# Shaping an antibody interface against an AlpA family protein

The starting design is an antibody Fv that sits on an AlpA family phage regulatory protein from Enterobacteriaceae, gripping a helix and nearby loops. All structures and binding outcomes here are computer predictions, not measurements.

Target: MNTNEDILFTKDVMKILRYGAMSAFINFWKDESNGFPQPFRIGRRHTWHRRDVEAWLDKQREQANPH

Starting design: VH: QVQLVQSGAEVKKPGASVKVSCKGSGYTITDVFIHWVRQAPGQRLEWIGEIFADDDYTRYNQKFKGRVTLTVDISASTAYMELSSLRSEDTAVYYCARGGDRSAGFAIWGQGTLVTVSS VL: DVVMTQSPLSLPVTPGEPASISCRSSQSLENPFGNRLNNWYLQKPGQSPQLLIYGASNRASGVPDRFSGSGSGTDFTLKISRVEAEDVGVYYCMQSYNNPQTFGQGTKVEIK

Structure prediction before any mutation:
């Protein structure tokens, strides 16, 4: 069992969102119009709660398939 | 208003190192990526790497692995690219560039720095 | 590495006529949310590159509306609706989706 599943670092989020360039991903989350959750820091590392990222993904899925 | 001003041309011998500076104005250097791109005579643009000073992140094109180092002096708003163990094939114009506020495209470019490597 | 392939590599044009440059990537430049990470640059003789199009179809600030970009997936196109003498130079397509970020070979546009 991975006790780190509740938090995600930059590379974890890039993998989830399928970004292969860190600059593209950072430009994405810094752009407030995307509504992506803003990170907090653990040490020097940008960090996200998995729940917040998954909630954002659910919102995008709903917008793409409104029925 | 947003500008990137690079250091002047360099002439180097094979085996030496070169350090090119890129001084920015009109923005906060910790808010952006600085990219480095080169262009050998008659050749395509070639990405060298990127640096994001806020997180101390760097990524390099593997072609240059071990020979290139990117740094930022935050207080001077200046990015640096150092390329070591120079070869004649490294003769090129070296550019720094940054993205726009919301795009990964390189919206602002420095004027370029010619590095000539000759024996 | 993502390979970017431009066609044609040389494009002689008559002023006032349209021009079109295609670019194909070796893998999709479209993320799952529809963002297309293809960019286009013009390098005029003796100058630094300048951004024309970002995100496949968005004109950069100050770029005339005769320039347009389109495409998705692996296929992208830059169009100039009416070429002017000032449009000569080398046009590069570029991907910013994966590292290393990569450019096409360039398309030299010149007045014939």
């Amino acid at each position: 069992m991975n006790t780190n599943e509740d938090i995600l670092f930059t590379k974890d989020v890039m993998k989830i969102l399928r970004y292969g360039a860190m600059s593209a991903f950072i430009n994405f989350w810094k752009d407030e119009s995307n509504g992506f959750p803003q990170p907090f820091r653990i040490g020097r590392r940008h960090t996200w709660h998995r729940r917040d990222v998954e909630a954002w993904l659910d919102k995008q899925r709903e917008q793409a398939n409104p029925h | 208003q947003v500008q990137l001003v690079q250091s002047g041309a360099e002439v180097k011998k094979p085996g030496a190192s070169v350090k090119v500076s890129c001084k920015g104005s009109g923005y906060t250097i910790t808010d952006v990526f600085i990219h480095w791109v080169r262009q050998a005579p008659g050749q395509r643009l070639e990405w060298i790497g990127e640096i994001f000073a806020d997180d101390d992140y760097t990524r390099y094109n593997q072609k240059f692995k071990g020979r290139v180092t990117l740094t930022v002096d935050i207080s001077a708003s200046t990015a640096y690219m150092e390329l070591s163990s120079l070869r004649s094939e490294d003769t090129a114009v070296y550019y720094c560039a940054r993205g726009g506020d919301r795009s990964a495209g390189f919206a602002i470019w420095g004027q370029g720095t010619l590095v000539t490597v000759s024996s | 590495d993502v390979v970017m392939t431009q066609s044609p590599l040389s494009l002689p044009v008559t002023p006032g006529e349209p021009a079109s440059i295609s670019c194909r990537s070796s893998q999709s430049l479209e993320n799952p949310f529809g963002n297309r990470l293809n960019n286009w640059y013009l390098q005029k003789p003796g100058q630094s590159p300048q951004l024309l199009i970002y995100g496949a179809s968005n004109r950069a600030s100050g770029v005339p509306d005769r320039f347009s970009g389109s495409g998705s997936g692996t296929d992208f196109t830059l169009k100039i609706s009416r070429v002017e003498a000032e449009d000569v130079g080398v046009y590069y397509c570029m991907q910013s989706y994966n590292n290393p970020q990569t450019f096409g070979q360039g398309t030299k546009v010149e007045i014939k």

Numbering runs sequentially along each chain. At the center, heavy-chain F33, F52 and Y57 together cover target M22, S23 and I26. On one side, heavy-chain D54, D55 and D56 form salt bridges to target R41 and R44. On the other, light-chain N31, Y97 and N99 hydrogen-bond along the target loop from R18 to A21. Each mutant is built on, and compared with, the best design so far: the parent.

## Mutant 1

Heavy-chain F33L with light-chain P32L and F33V has essentially no effect on predicted binding, so the parent stays. Heavy-chain leucine covers target M22, S23 and I26 as phenylalanine did. Light-chain position 32 shifts from target R18 to L17, and the small valine keeps only W56 of its former patch, suggesting that broad coverage there is dispensable.

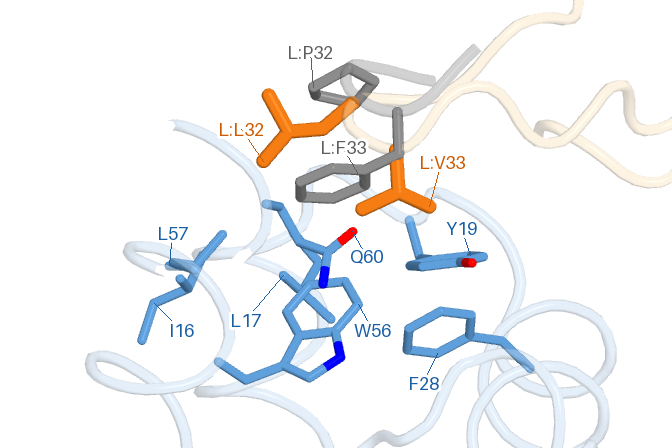
Light-chain F33V and P32L near target L17 and W56, with old side chains gray, new ones orange and target residues blue. Only one of the repeated predictions is pictured each time, with dashes for its possible hydrogen bonds; some don't hold up in repeat predictions, and the text doesn't count them.

## Mutant 2

In a word, the prediction for heavy-chain F52I, D56Y and Y57I with light-chain N99L is worse. The edits remove aromatic rings from target I26 and M22, take the acid from R44, and alter a residue bonded to G20. No reliable pose emerges to show which matters.

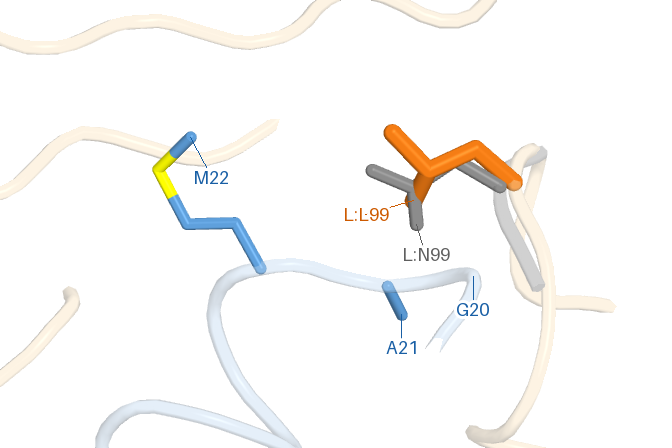
Light-chain N99L beside target G20, A21 and M22.

## Mutant 3

With heavy-chain E50N, D55G and S103G, the predicted interaction is about as strong as before. The original residues bond to target S23, R41, H46 and N27. The mutant's placement is uncertain, so this tolerance goes unexplained, and the parent remains.

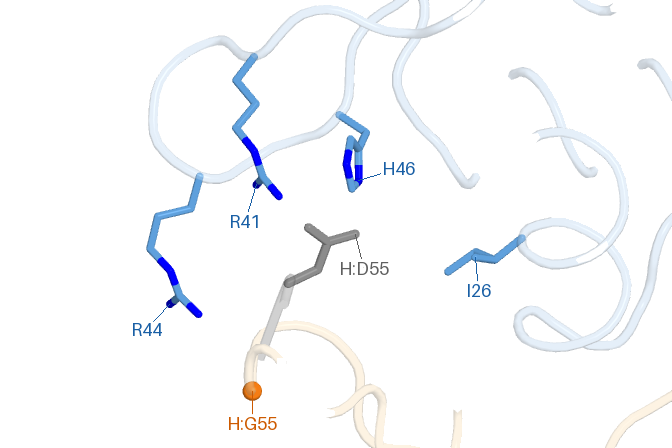
Heavy-chain D55G, laid onto the parent's pose, near target R41 and H46.

## Mutant 4

For heavy-chain R59L with light-chain P32Q, N35M and Y97K, the computed binding verdict is worse. Leucine removes a positive charge near target K11, but lysine introduces one where tyrosine lay against target R18 and Y19. Repulsion is plausible, though no dependable pose confirms it.

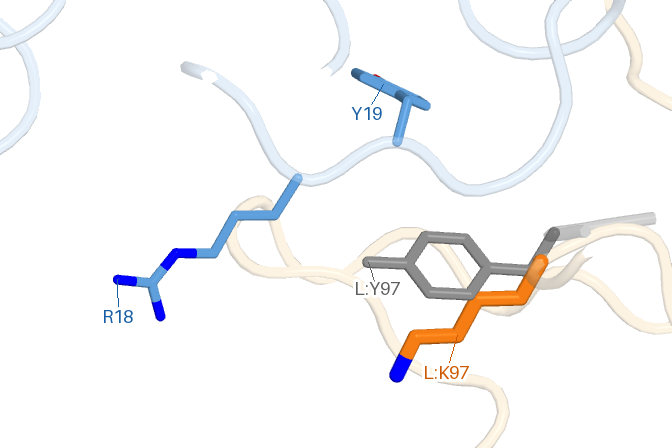
Light-chain Y97K beside target R18 and Y19.

## Mutant 5

Light-chain N31M with Y97T does essentially nothing to modelled binding, and neither is kept. Methionine replaces a hydrogen bond to target Y19 with packing. Threonine loses tyrosine's contacts with target R18 and Y19 but retains the backbone bonds to G20 and A21, which need no ring.

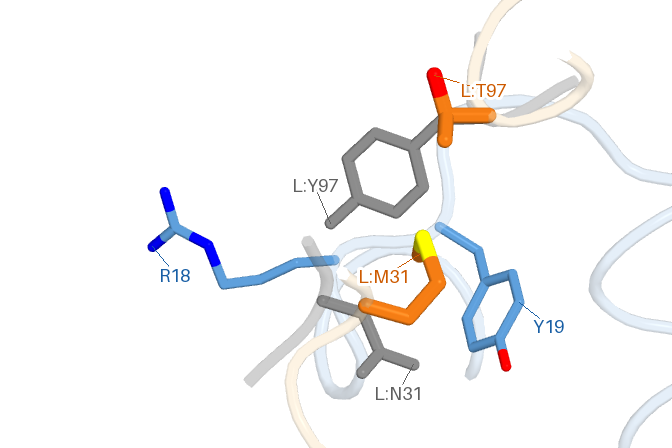
Light-chain Y97T and N31M beside target R18 and Y19.

## Mutant 6

Per the model, heavy-chain D55E with light-chain N35M probably does not alter affinity. Glutamate gives up the salt bridge to target R41 and leans against H46, keeping that hydrogen bond. Methionine rests on target F28, which asparagine only grazed. The parent stands.

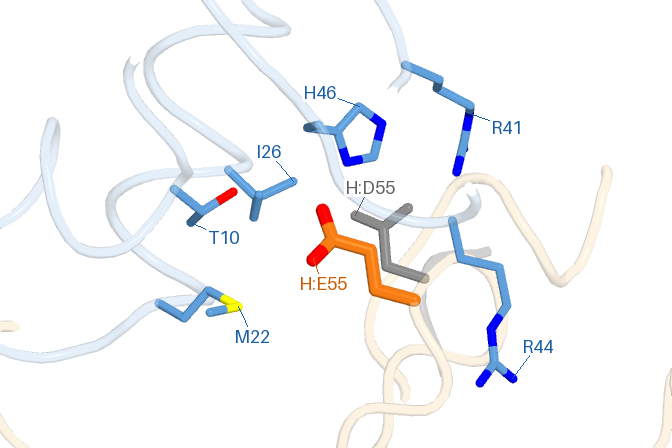
Heavy-chain D55E near target R41 and H46.

## Mutant 7

Heavy-chain D55E with R102K improves predicted binding, giving a new parent. Glutamate again leaves target R41, but now hydrogen-bonds to T10 as well as H46, while lysine largely withdraws from target D31. The longer acid's reach may help, although D55E brought no gain in mutant 6 and cannot take sole credit.

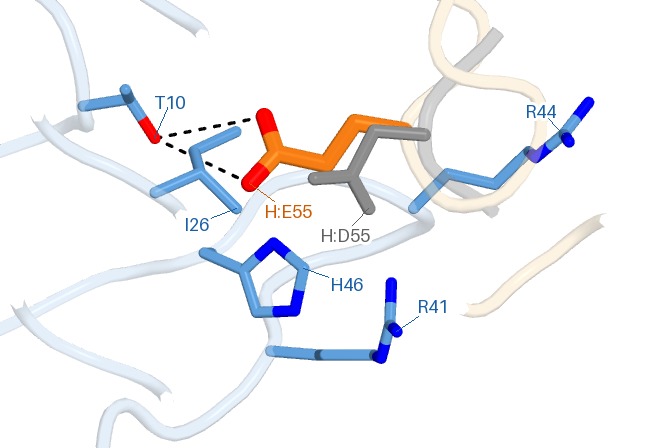
Heavy-chain D55E near target T10, R41 and H46.

## Mutant 8

Heavy-chain D54E and A104T with light-chain N31Y are predicted to be, in a word, neutral. Glutamate preserves the salt bridge to target R41, and threonine, like alanine, merely brushes N27. Tyrosine trades a hydrogen bond to target Y19 for packing against R18 and Y19. None is adopted here.

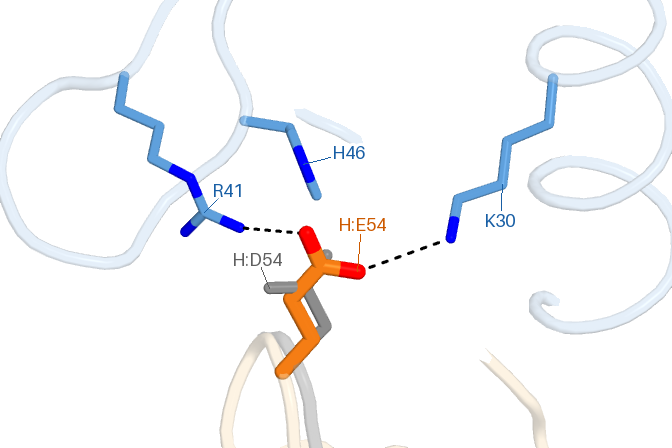
Heavy-chain D54E near target K30, R41 and H46.

## Mutant 9

With heavy-chain S103N and light-chain N31Y, N98E and Q101F, the modelled interaction is reinforced, and all four carry forward. Tyrosine now lies against target R18, Y19 and A24 and bonds to the G20 backbone. Glutamate meets target G20, and phenylalanine covers A21. Hydrogen bonds to target S23 and N27 disappear, as do some from light-chain Y97, so closer packing around the loop may outweigh those losses.

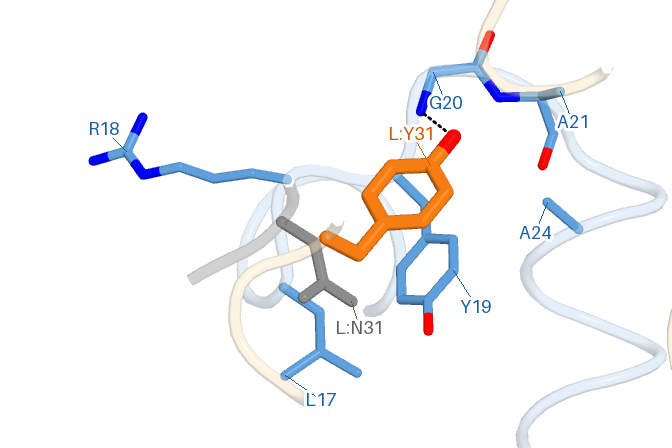
Light-chain N31Y near target R18, Y19, G20 and A24.

## Mutant 10

The predicted verdict on heavy-chain F33Q, D54N and D101E with light-chain Y31N is far worse binding. Polar amides replace the rings on the target's central helix and Y19 loop, and target R41 loses its acidic partner. Weakening several anchors together could explain the drop, but the mutant cannot be placed reliably.

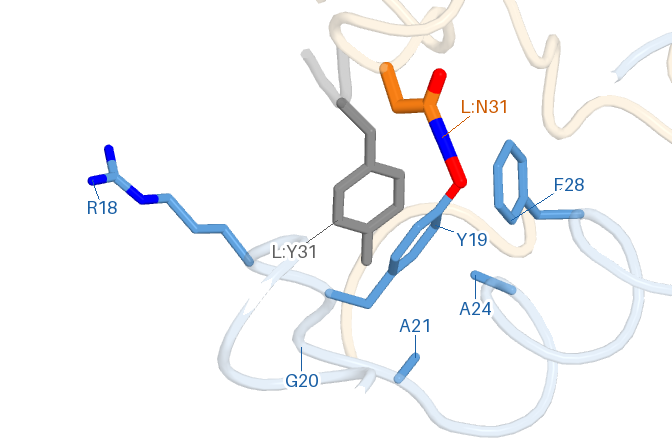
Light-chain Y31N near target Y19, G20 and A24.

## Mutant 11

Relative to the parent, heavy-chain Y57R and D101N with light-chain N99S reduce computed binding. Arginine keeps tyrosine's contacts with target K11 and M22 but brings positive charge close to K11 and R45. The other edited positions remain marginal, making repulsion the likeliest explanation.

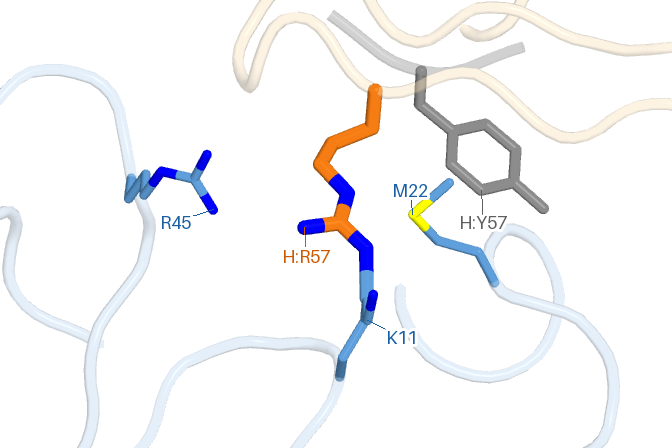
Heavy-chain Y57R near target K11, M22 and R45.

## Mutant 12

According to the model, heavy-chain E55F with light-chain Y31N probably lowers affinity. Phenylalanine touches target I26 and H46 but cannot reproduce glutamate's hydrogen bonds to T10 and H46. Asparagine exchanges broad loop coverage for a bond to target Y19. Polar contacts regained elsewhere apparently do not compensate.

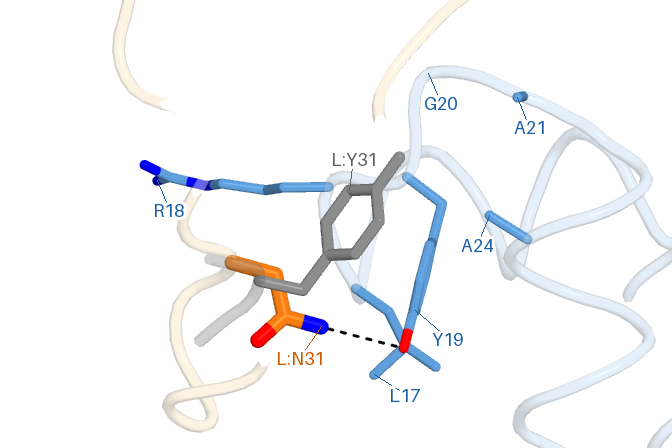
Light-chain Y31N beside target R18, Y19 and G20.

## Mutant 13

Light-chain Y31L with N35G has no clear effect on predicted binding, leaving the parent in place. Leucine retains only the packing against target Y19, while light-chain position 35 has no lasting contact before or after. A nonpolar side chain beside target Y19 may suffice here.

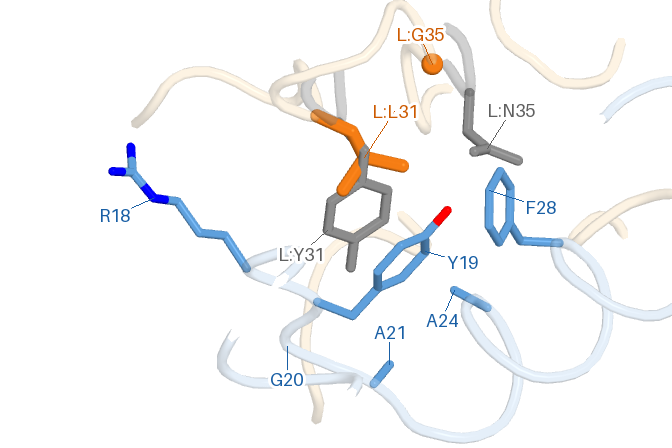
Light-chain Y31L and N35G near target Y19 and F28.

## Mutant 14

One word sums up the prediction for heavy-chain A53P with light-chain N99T: better. Both positions go from glancing contact to backbone hydrogen bonding, proline with target R44 and threonine with G20. These conformationally restricted residues may hold their loops in suitable shapes. This mutant becomes the parent.

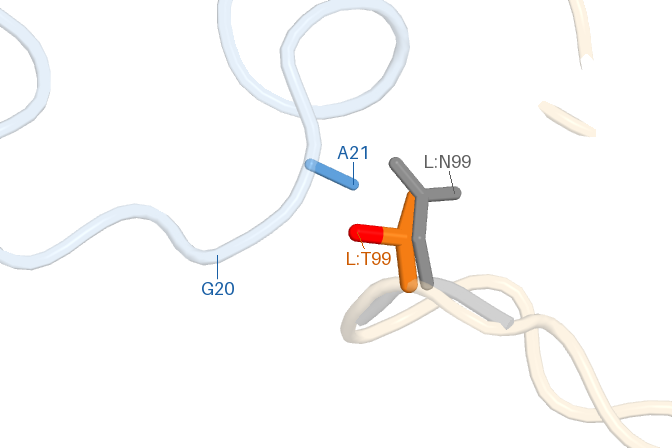
Light-chain N99T beside target G20 and A21.

## Mutant 15

Due to heavy-chain D54K, D101F and N103S with light-chain F33V, the predicted interaction is undermined. Lysine forfeits the salt bridge to target R41 and sits near positive K30, a likely cost despite phenylalanine's new contacts with target K30 and D31. Serine keeps the backbone bond to target N27. Valine loses target L17 and F28, though mutant 1 tolerated that edit.

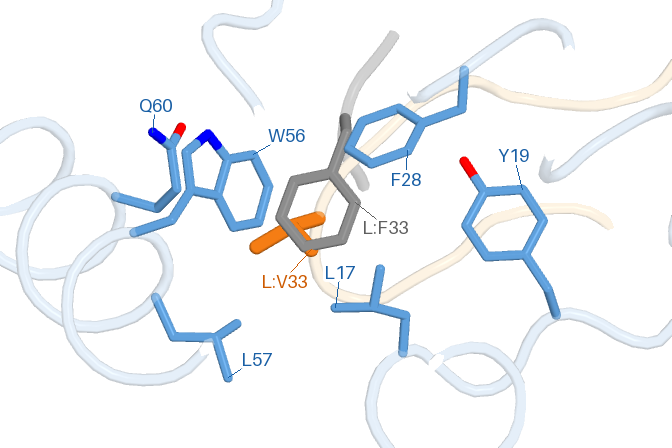
Light-chain F33V near target F28, W56 and Q60.

## Mutant 16

For heavy-chain F33L with light-chain S96R, the modelled binding verdict is steady, and the parent stays. Leucine again covers target M22, S23 and I26. Arginine adds a hydrogen bond to target S23, perhaps offset by backbone bonds lost at N27 and G20.

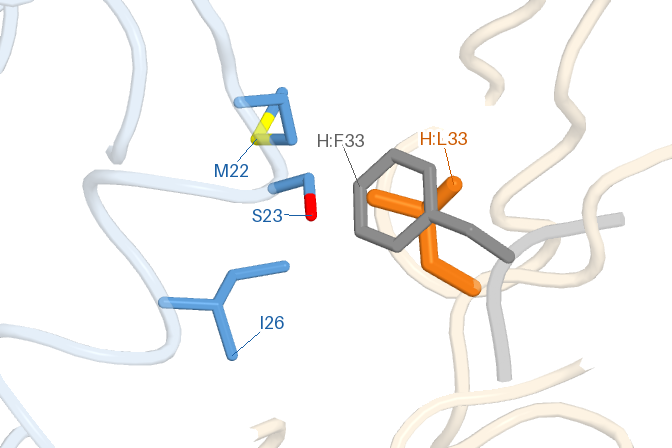
Heavy-chain F33L beside target M22, S23 and I26.

## Mutant 17

What heavy-chain D31K and A104T with light-chain F33N do to predicted binding is improve it, and all are kept. Threonine settles against target S23 and A24, where alanine offered little. Asparagine retains only target F28 from phenylalanine's patch, and lysine brings a previously idle position near like-charged target R41. Filling space beside the helix is the most plausible gain, though no mutant isolates it.

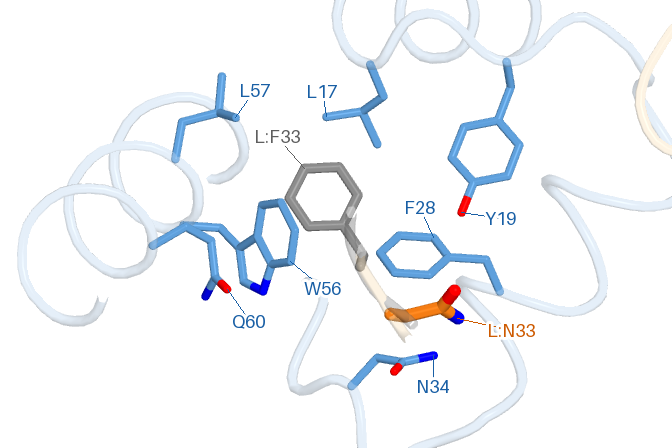
Light-chain F33N near target L17, F28 and W56.

## What this target wants

Mutant 17 is the best design overall, predicted to bind far better than the start, with moderate confidence in its interface. It carries heavy-chain D31K, A53P, D55E, R102K, S103N and A104T, and light-chain N31Y, F33N, N98E, N99T and Q101F.

Final design: VH: QVQLVQSGAEVKKPGASVKVSCKGSGYTITKVFIHWVRQAPGQRLEWIGEIFPDEDYTRYNQKFKGRVTLTVDISASTAYMELSSLRSEDTAVYYCARGGDKNTGFAIWGQGTLVTVSS VL: DVVMTQSPLSLPVTPGEPASISCRSSQSLEYPNGNRLNNWYLQKPGQSPQLLIYGASNRASGVPDRFSGSGSGTDFTLKISRVEAEDVGVYYCMQSYETPFTFGQGTKVEIK

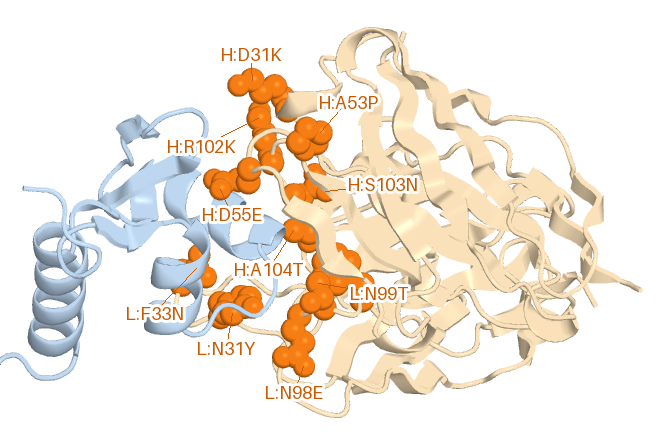
The final complex, with the target pale blue, the binder pale orange and side chains that differ from the start as orange spheres.

Because edits always come in groups, individual preferences are inferences. Over target M22, S23 and I26, the predictions favor hydrophobic cover: phenylalanine or leucine at heavy-chain 33, with aromatics retained at 52 and 57. Heavy-chain T104 extends this contact to target A24. Nearby, they favor an acid at heavy-chain 54 for target R41, glutamate at heavy-chain 55 for target T10 and H46, and a backbone bond from heavy-chain P53 to target R44.

Along the target's Y19 loop, they favor tyrosine or leucine at light-chain 31, backbone pairing through light-chain T99, and packing from light-chain E98 and F101. A large hydrophobe at light-chain 33 appears optional. They disfavor positive charge at heavy-chain 54 or 57, and stripping several aromatic and acidic anchors at once.